# Side-chain replacements in a nanobody against O67189

A tyrosine, set among leucines and near a helix rich in charged residues, marked one face of the target, the protein with UniProt accession O67189. All structures and binding outcomes described here came from computation, and none was measured.

Target sequence: METTIFQFQKTFFTKPPKERVFVLHGEEQYLIRTFLSKLKEKYGENYTVLWGDEISEEEFYTALSETSIFGGSKEKAVVIYNFGDFLKKLGRKKKEKERLIKVLRNVKSNYVFIVYDAKLQKQELSSEPLKSVASFGGIVVANRLSKERIKQLVLKKFKEKGINVENDALEYLLQLTGYNLMELKLEVEKLIDYASEKKILTLDEVKRVAFSVSENVNVFEFVDLLLLKDYEKALKVLDSLISFGIHPLQIMKILSSYALKLYTLKRLEEKGEDLNKAMESVGIKNNFLKMKFKSYLKANSKEDLKNLILSLQRIDAFSKLYFQDTVQLLRDFLTSRLEREVVKNTSHGG

Starting nanobody (VHH) sequence: QLQLVETGGGLVKPGGSLRLSCVVSGFTFSSYEMAWVRQAPGKELEWVSDINKSGEDTYYADSVKGRFTISTDNAKNTLYLQMSSLKPEDTAVYYCARDTLWQGTPFDYWGQGTQVTVSS

Co-folded model of the target and the binder:
Amino acid sequence: METTIFQFQKTFFTKPPKERVFVLHGEEQYLIRTFLSKLKEKYGENYTVLWGDEISEEEFYTALSETSIFGGSKEKAVVIYNFGDFLKKLGRKKKEKERLIKVLRNVKSNYVFIVYDAKLQKQELSSEPLKSVASFGGIVVANRLSKERIKQLVLKKFKEKGINVENDALEYLLQLTGYNLMELKLEVEKLIDYASEKKILTLDEVKRVAFSVSENVNVFEFVDLLLLKDYEKALKVLDSLISFGIHPLQIMKILSSYALKLYTLKRLEEKGEDLNKAMESVGIKNNFLKMKFKSYLKANSKEDLKNLILSLQRIDAFSKLYFQDTVQLLRDFLTSRLEREVVKNTSHGG
Amino acid sequence: QLQLVETGGGLVKPGGSLRLSCVVSGFTFSSYEMAWVRQAPGKELEWVSDINKSGEDTYYADSVKGRFTISTDNAKNTLYLQMSSLKPEDTAVYYCARDTLWQGTPFDYWGQGTQVTVSS
Repeated sequence: METTIFQFQKTFFTKPPKERVFVLHGEEQYLIRTFLSKLKEKYGENYTVLWGDEISEEEFYTALSETSIFGGSKEKAVVIYNFGDFLKKLGRKKKEKERLIKVLRNVKSNYVFIVYDAKLQKQELSSEPLKSVASFGGIVVANRLSKERIKQLVLKKFKEKGINVENDALEYLLQLTGYNLMELKLEVEKLIDYASEKKILTLDEVKRVAFSVSENVNVFEFVDLLLLKDYEKALKVLDSLISFGIHPLQIMKILSSYALKLYTLKRLEEKGEDLNKAMESVGIKNNFLKMKFKSYLKANSKEDLKNLILSLQRIDAFSKLYFQDTVQLLRDFLTSRLEREVVKNTSHGG
Repeated sequence: QLQLVETGGGLVKPGGSLRLSCVVSGFTFSSYEMAWVRQAPGKELEWVSDINKSGEDTYYADSVKGRFTISTDNAKNTLYLQMSSLKPEDTAVYYCARDTLWQGTPFDYWGQGTQVTVSS
């Protein structure tokens, strides 16, 4: 079957379908994320996540066909990310694709959700195994909401808190985020907190507080470059963030949060904790962030992260105690790291 | 308990008018946004209109814009859909729903629906 996420949400939680395997895709990722959140609430401990880039073929098939050992059958919700990477592991062997299709067709005890982070093209949906899934299971699309509907939702949220947002400020926020509901919800909640006493938001204030991953330089790009030790590019992005009006304390907050999470993950790995479970325990749940954090963990030792945390604490303290410019302290930190890289590359004597 | 009850459906000729009502109980009506959603025979659910908590901000699907008017009466805990210039393609079951899109579930509660049939 093919359906929209609106139709699917109405029926799945009240009168579950007989189909057991579903593909979720679309431009409106907010709707997919919130469906999965409700699914996790319903299934609790029977909610299982598989990562196609990490899981073996045997583990994958075992997870799909798992049966209850005790007390009778209890259905599970199996959510699969990075299915394209799993398909790459299978290669182009027709026999292996046919086996995958047979396993998916014969899922009986569980629900299986194959989750994509974008809208799939017609060619992708017409290719195996997804063509077969459309036949015995379902394809669920989360289409983009209208810009006017999104604009009205955002305006309602400010009005609910008694906050008057200037028209140019509102339009800037919508354009900055590309009308992306996931980004808008986060930014609107931050702006509401920012304006809680003043009850008005101007364009300059929105420029200082809001950021976007989709259209412009953003704080997460800076943090990514810094954590991957690309200090030259990180310096350029930092200068762009400041010229765009991003508040330095927001940069420090996000970078410090990431550094602390990474340090915690290193400690949990030392204790023998499963990395995926450890990431979820520090609030890293989505596939994209998990992949990025794996890269950050590979690029940074525990000592690297400790030194970074100490440097950020010094920058924060100097900013507050001596009223020094946080931006200049960050720039000096990055410049010092870049200069060490230059000296290291020109040294031949140990 | 929480209930949404639609009334006002029926058989009407093309060009005619109907007014649908949805009486709400079991939650504070003025605390939630409300919507009309319809399903034609053999078709998927189609969003028709929604309205904010105050009743001042209204939205319509392009297929009904200019012909349908959504409104509320907070004193009666009632949502209305005034339909005019009805067409055969407006034939559907019409549902009243609580709009929770910002909270992450587009519509968390639905009525039983009322049938509208536009036929000559």

Residues were numbered sequentially along each chain, without an antibody numbering scheme. Each variant was made from, and compared with, the parent sequence, meaning the best design up to that point.

Variant 1. Valine went in place of Leu101 in the binder's CDR3 loop. The leucine had no assignable contacts, because the starting design could not be placed reliably on the target. The result was a predicted loss, and leucine stayed. The variant's placement was also uncertain, so no contacts explained the difference.

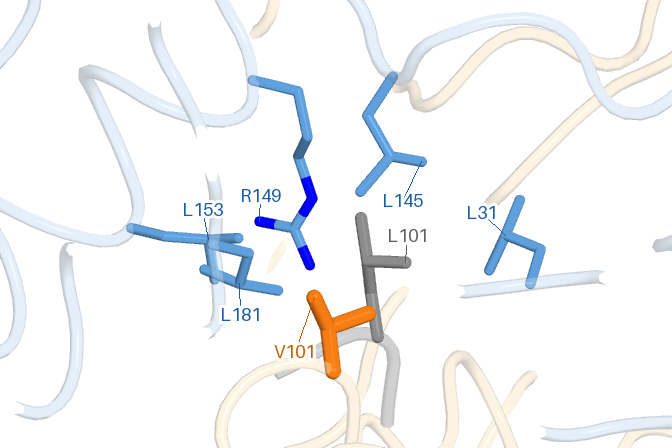
Valine in place of binder Leu101, with the old side chain gray, the new one orange, and target Leu31, Leu145, Arg149, Leu153 and Leu181 blue. These views use one predicted model apiece and draw its polar contacts as dashes; only those that persist from model to model count as bonds in the text.

Variant 2. Phenylalanine was tried in place of the same Leu101. A large predicted gain made this the parent sequence. The binder now sat in a defined position, with Phe101 against target Tyr30, Leu145, Leu153 and Leu181 and a backbone hydrogen bond to Tyr30. The aromatic ring probably filled this hydrophobic pocket more fully than leucine or valine could.

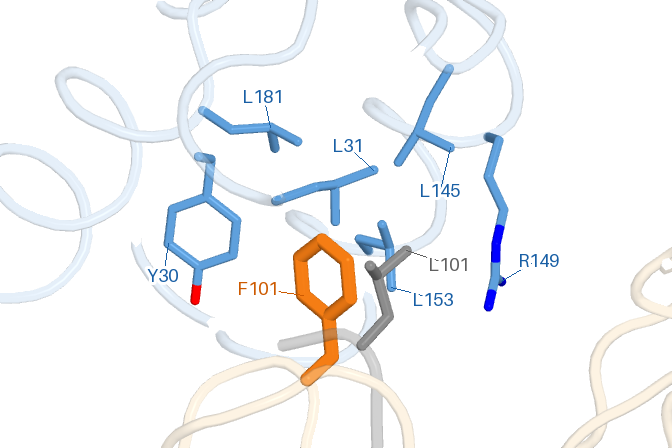
Phenylalanine in place of binder Leu101, among target Tyr30, Leu31, Leu145, Arg149, Leu153 and Leu181.

Variant 3. CDR1 received tyrosine in place of Glu33, which had formed a salt bridge with target Lys156 while lying near the like charge of target Glu160. The predicted loss was large, and glutamate was kept. No dependable binding arrangement remained. Losing the charge pair, adding a bulky ring, or both may have outweighed any relief from repulsion.

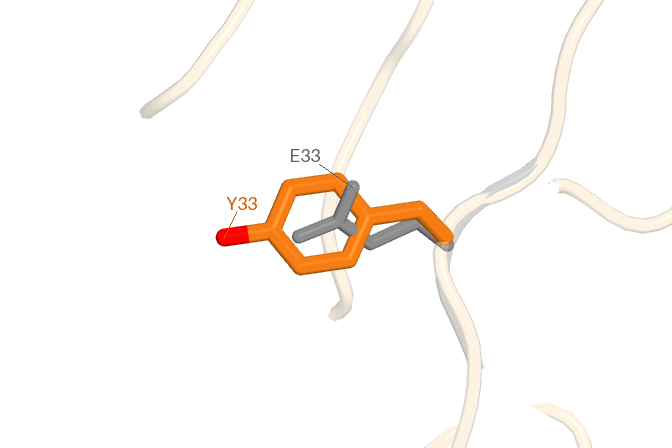
Tyrosine in place of binder Glu33, with the old binder overlaid on the new pose and no target residue near enough to draw.

Variant 4. Two replacements came together: valine in place of Asn52 in CDR2, which had no consistent target contact, and tryptophan in place of Phe101, which occupied the hydrophobic pocket. The pair gave a predicted loss and was dropped. Val52 rested on target Lys156, while Trp101 kept the pocket contacts and added target Phe6 and Leu31. Other contacts appeared too, but binder Glu44, Leu45 and Trp102 lost their packing against target Thr4, Gln7 and Leu153, respectively. The larger ring may have shifted the binder, although its effect could not be separated from the valine's.

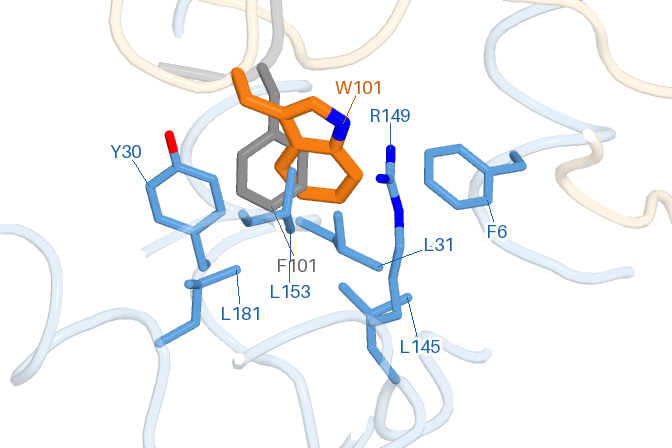
Tryptophan in place of binder Phe101, with target Phe6, Tyr30, Leu31, Leu145, Arg149, Leu153 and Leu181.

Variant 5. Serine in place of Asn52 was combined with tryptophan in place of Gly104 in CDR3. The asparagine had no steady partner, and the glycine only grazed target Tyr30 and Thr34. A large predicted loss followed, leaving the parent sequence unchanged. The binder could no longer be positioned with confidence. Tryptophan plausibly lacked room where glycine had sat, but neither replacement was tested alone.

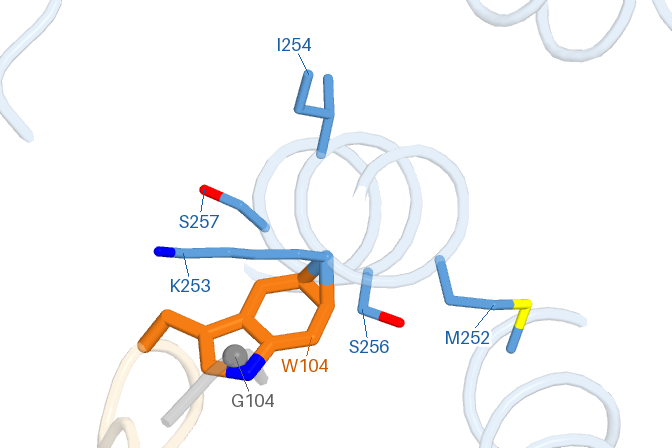
Tryptophan in place of binder Gly104, with the old binder overlaid on the new pose beside target Met252, Lys253, Ile254, Ser256 and Ser257.

Variant 6. Glutamine went in place of Asp99, a CDR3 residue that also formed a salt bridge with target Lys156. This brought a large predicted loss, so aspartate remained. The model offered no trustworthy complex. Glutamine is longer and uncharged, which suggested that a short acidic side chain beside the lysine helped hold the loop on the target.

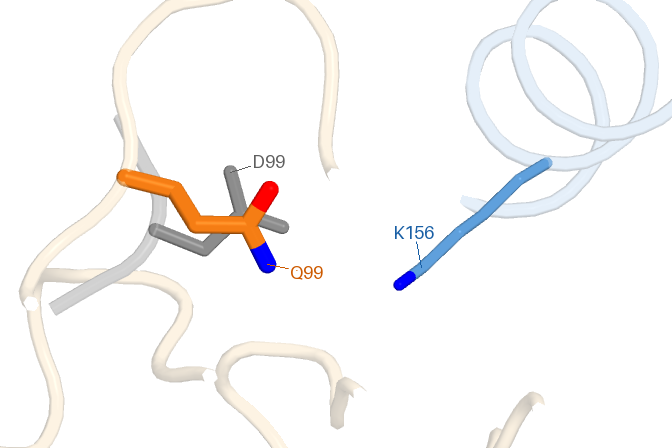
Glutamine in place of binder Asp99, with target Lys156.

Variant 7. This variant carried threonine in place of Asn52, still without a regular contact, and glutamate in place of Gln103, which brushed target Glu160 from CDR3. Together they produced a large predicted gain, and both entered the parent sequence. Thr52 lay against target Lys156 and Glu160, while Glu103 just reached target Lys157. The branched threonine may have improved the fit, and the new negative charge may have suited the lysine-rich helix. The credit belonged to the pair.

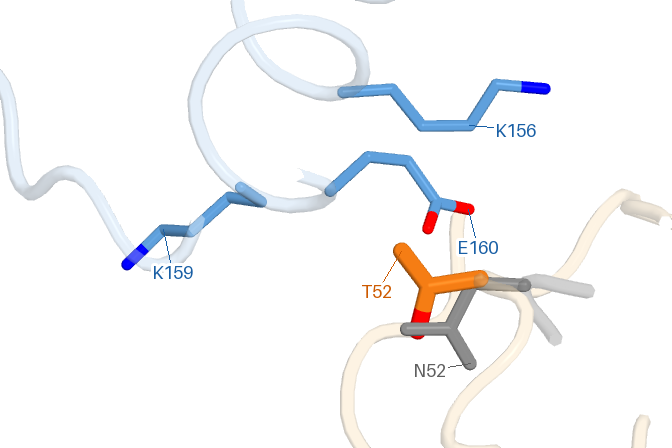
Threonine in place of binder Asn52, with target Lys156, Lys159 and Glu160.

Variant 8. Asparagine was put in place of both Glu33 and Tyr59. The glutamate had paired with target Lys156 and touched Glu160, and the CDR2 tyrosine had covered target Gln152, Leu155 and Lys156. The outcome was a large predicted loss, and neither replacement was retained. Asn33 still touched Lys156 and hydrogen-bonded to Glu160, but the salt bridge was gone, and Asn59 made only glancing contacts. Binder Asp62 and Glu103 also came near the like charges of target Glu148 and Glu160. The hydrogen bond apparently could not repay the lost charge pairing and aromatic surface.

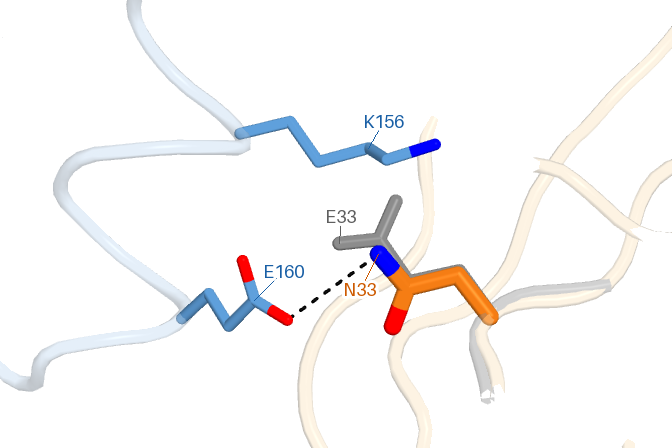
Asparagine in place of binder Glu33, with target Lys156 and Glu160.

Variant 9. Isoleucine was tried in place of Trp102 in CDR3. The tryptophan had contacted target Leu153, Val154, Lys157, Leu181 and Lys185, with a hydrogen bond to the backbone of Leu153 and a backbone hydrogen bond to Lys185. The variant showed a large predicted loss and was set aside. Its position on the target was unresolved. Although hydrophobic, isoleucine lacks the indole ring's breadth and hydrogen-bond donor, and both probably mattered here.

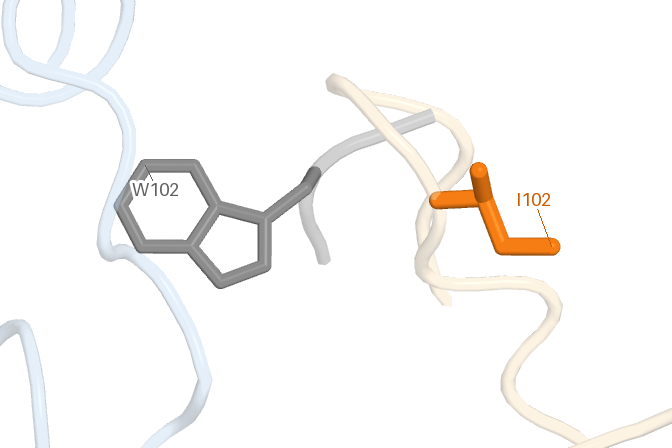
Isoleucine in place of binder Trp102, with the old binder overlaid on the new pose and no target residue within drawing range.

Variant 10. Leucine went in place of Phe101, whose ring lay against target Tyr30, Leu145, Leu153 and Leu181. Phenylalanine stayed, because the predicted loss was large. Leu101 reached only Leu153 and Leu181, and the hydrogen bond to Tyr30 disappeared. Despite some new contacts elsewhere, binder Trp102 lost its hydrogen bond to target Leu153, and binder Thr105 left target Thr34. An underfilled pocket seemed to unsettle the neighbouring part of CDR3.

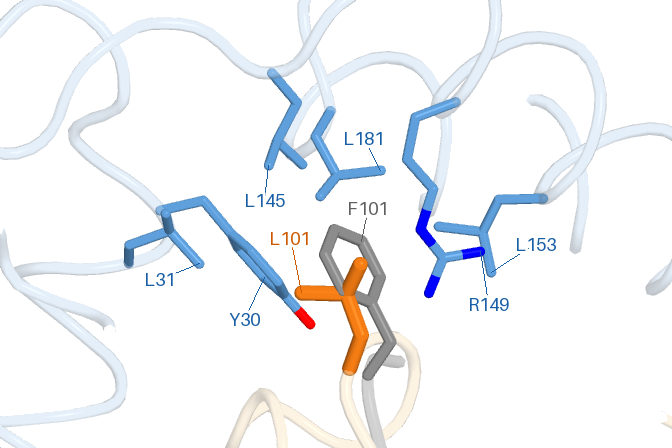
Leucine in place of binder Phe101, with target Tyr30, Leu31, Leu145, Arg149, Leu153 and Leu181.

Variant 11. CDR2 received arginine in place of Lys53 and tyrosine in place of Asp57. The lysine had touched target Glu160 and made a backbone hydrogen bond to it, and the aspartate had rested on target Lys159. A predicted gain carried both into the parent sequence. Arg53 kept the lysine's contacts and added a salt bridge to Glu160, though it lay near the positive target Lys161. Tyr57 stayed against Lys159, while binder Glu33 lost its packing on target Lys156 but kept the salt bridge. The new charge pair, or a ring against the hydrocarbon stem of Lys159, could have accounted for the gain.

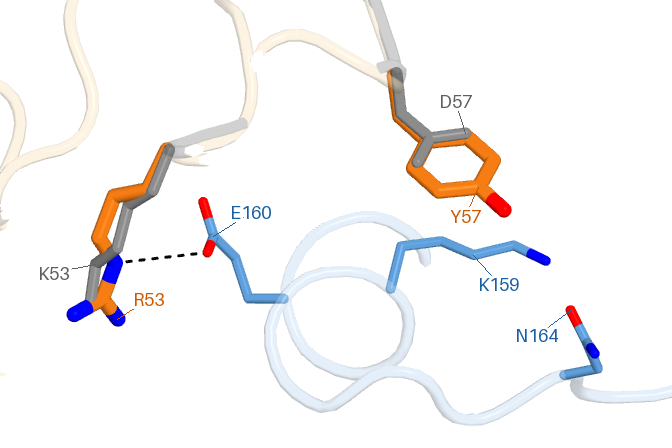
Arginine in place of binder Lys53 and tyrosine in place of binder Asp57, with target Lys159, Glu160 and Asn164.

Variant 12. Leucine in place of Phe101 was tested in the updated parent sequence, where the ring also touched target Leu31. It again caused a large predicted loss and was not kept. Leu101 contacted only target Leu145 and Leu153. Other contacts rearranged, with binder Val37 meeting target Phe6 and binder Trp47 leaving target Gln152. The revised CDR2 evidently did not make up for a smaller side chain in the pocket.

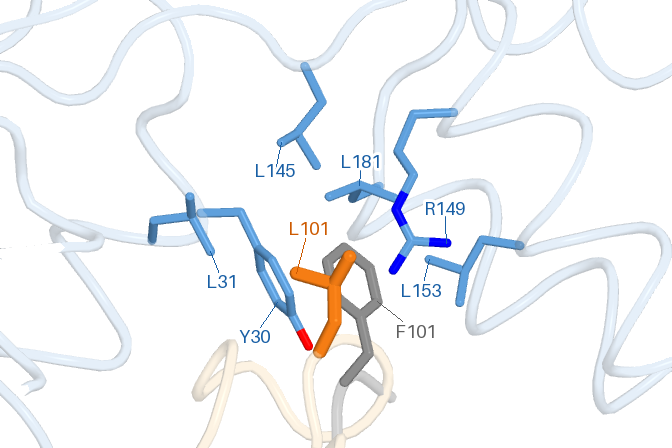
Leucine in place of binder Phe101, shown among target Tyr30, Leu31, Leu145, Arg149, Leu153 and Leu181.

Variant 13. Asparagine went in place of Thr105, a CDR3 residue lying against target Thr34 and Lys38. The prediction was a large loss, and threonine was retained. No reliable complex was available to inspect. Both residues are polar, so the compact, branched shape and methyl group of threonine may have been what suited this helix.

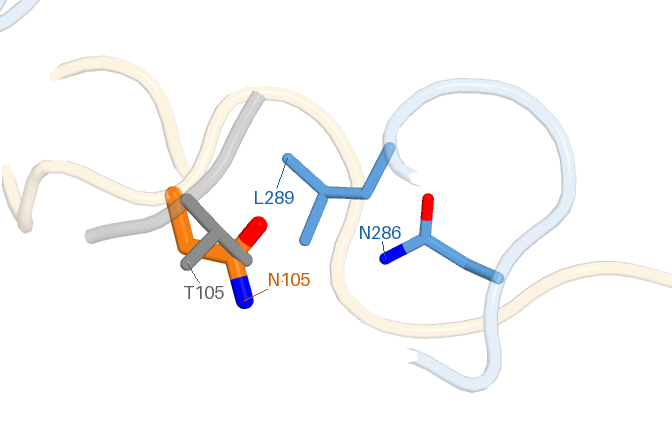
Asparagine in place of binder Thr105, with the old binder overlaid on the new pose beside target Asn286 and Leu289.

Variant 14. Leucine in place of Glu33 accompanied tryptophan in place of Tyr57. The glutamate had bridged to target Lys156 and touched Glu160, and the tyrosine had leaned on target Lys159. With a large predicted loss, the pair was discarded. Leu33 touched Lys156 and Glu160, Trp57 spread across target Gln152, Leu155, Lys156 and Lys159, and, among other shifts, binder Thr52 and Tyr59 moved off Lys156. The missing salt bridge was a plausible cause, since every variant lacking Glu33 fared much worse, but tryptophan may have contributed.

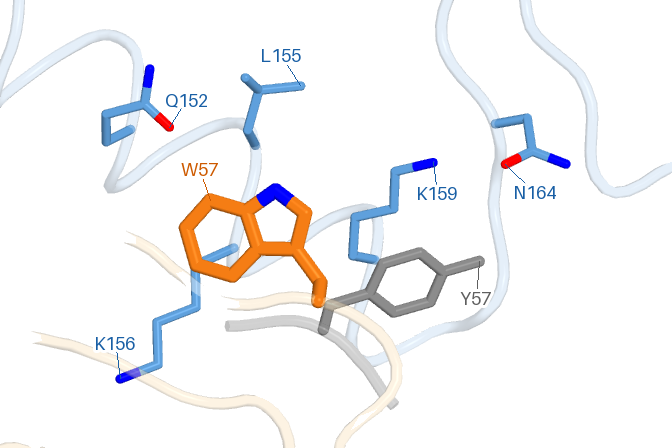
Tryptophan in place of binder Tyr57, with target Gln152, Leu155, Lys156, Lys159 and Asn164.

The best design overall was variant 11, which differed from the start by Thr52, Arg53, Tyr57, Phe101 and Glu103. It showed a large predicted gain over the starting design and had a confidently modelled interface.

Final sequence: QLQLVETGGGLVKPGGSLRLSCVVSGFTFSSYEMAWVRQAPGKELEWVSDITRSGEYTYYADSVKGRFTISTDNAKNTLYLQMSSLKPEDTAVYYCARDTFWEGTPFDYWGQGTQVTVSS

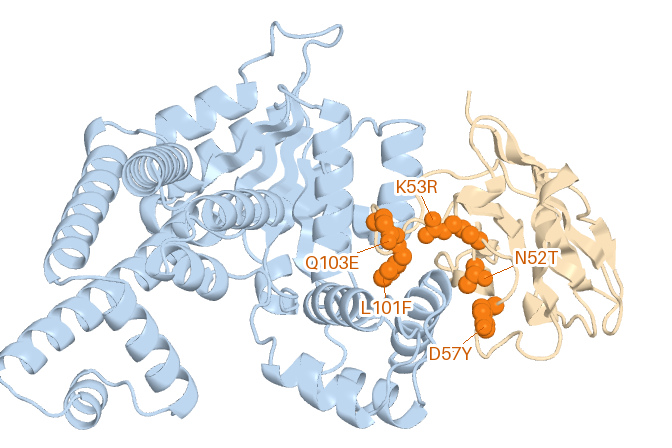
The whole final complex, with the target pale blue, the binder pale orange and the side chains that differ from the start as orange spheres.

The predictions favored a binder with two aromatic anchors in CDR3: phenylalanine at position 101, in the pocket formed by target Tyr30 and its neighbouring leucines, and tryptophan at 102, supplying broad packing and a hydrogen bond. Threonine was preferred to asparagine at 105. Along the charged helix they favored acidic side chains around target Lys156, which in the final model paired with binder Glu33, Asp99 and the untested Asp50, while binder Tyr59 lay alongside. Binder Thr52 with Glu103, and Arg53 with Tyr57, were favored as pairs, and Glu103 and Arg53 ended in salt bridges to target Lys157 and Glu160, respectively.

The predictions disfavored smaller aliphatic residues at binder positions 101 and 102 and neutral ones at 33 and 99. Tryptophan at 57, 101 or 104 and asparagine at 59 also appeared in losing variants, though always with a second replacement. Extra bulk or new contacts did not by themselves bring a predicted gain, and the favored designs kept both the aromatic fit and the charge pairs around target Lys156.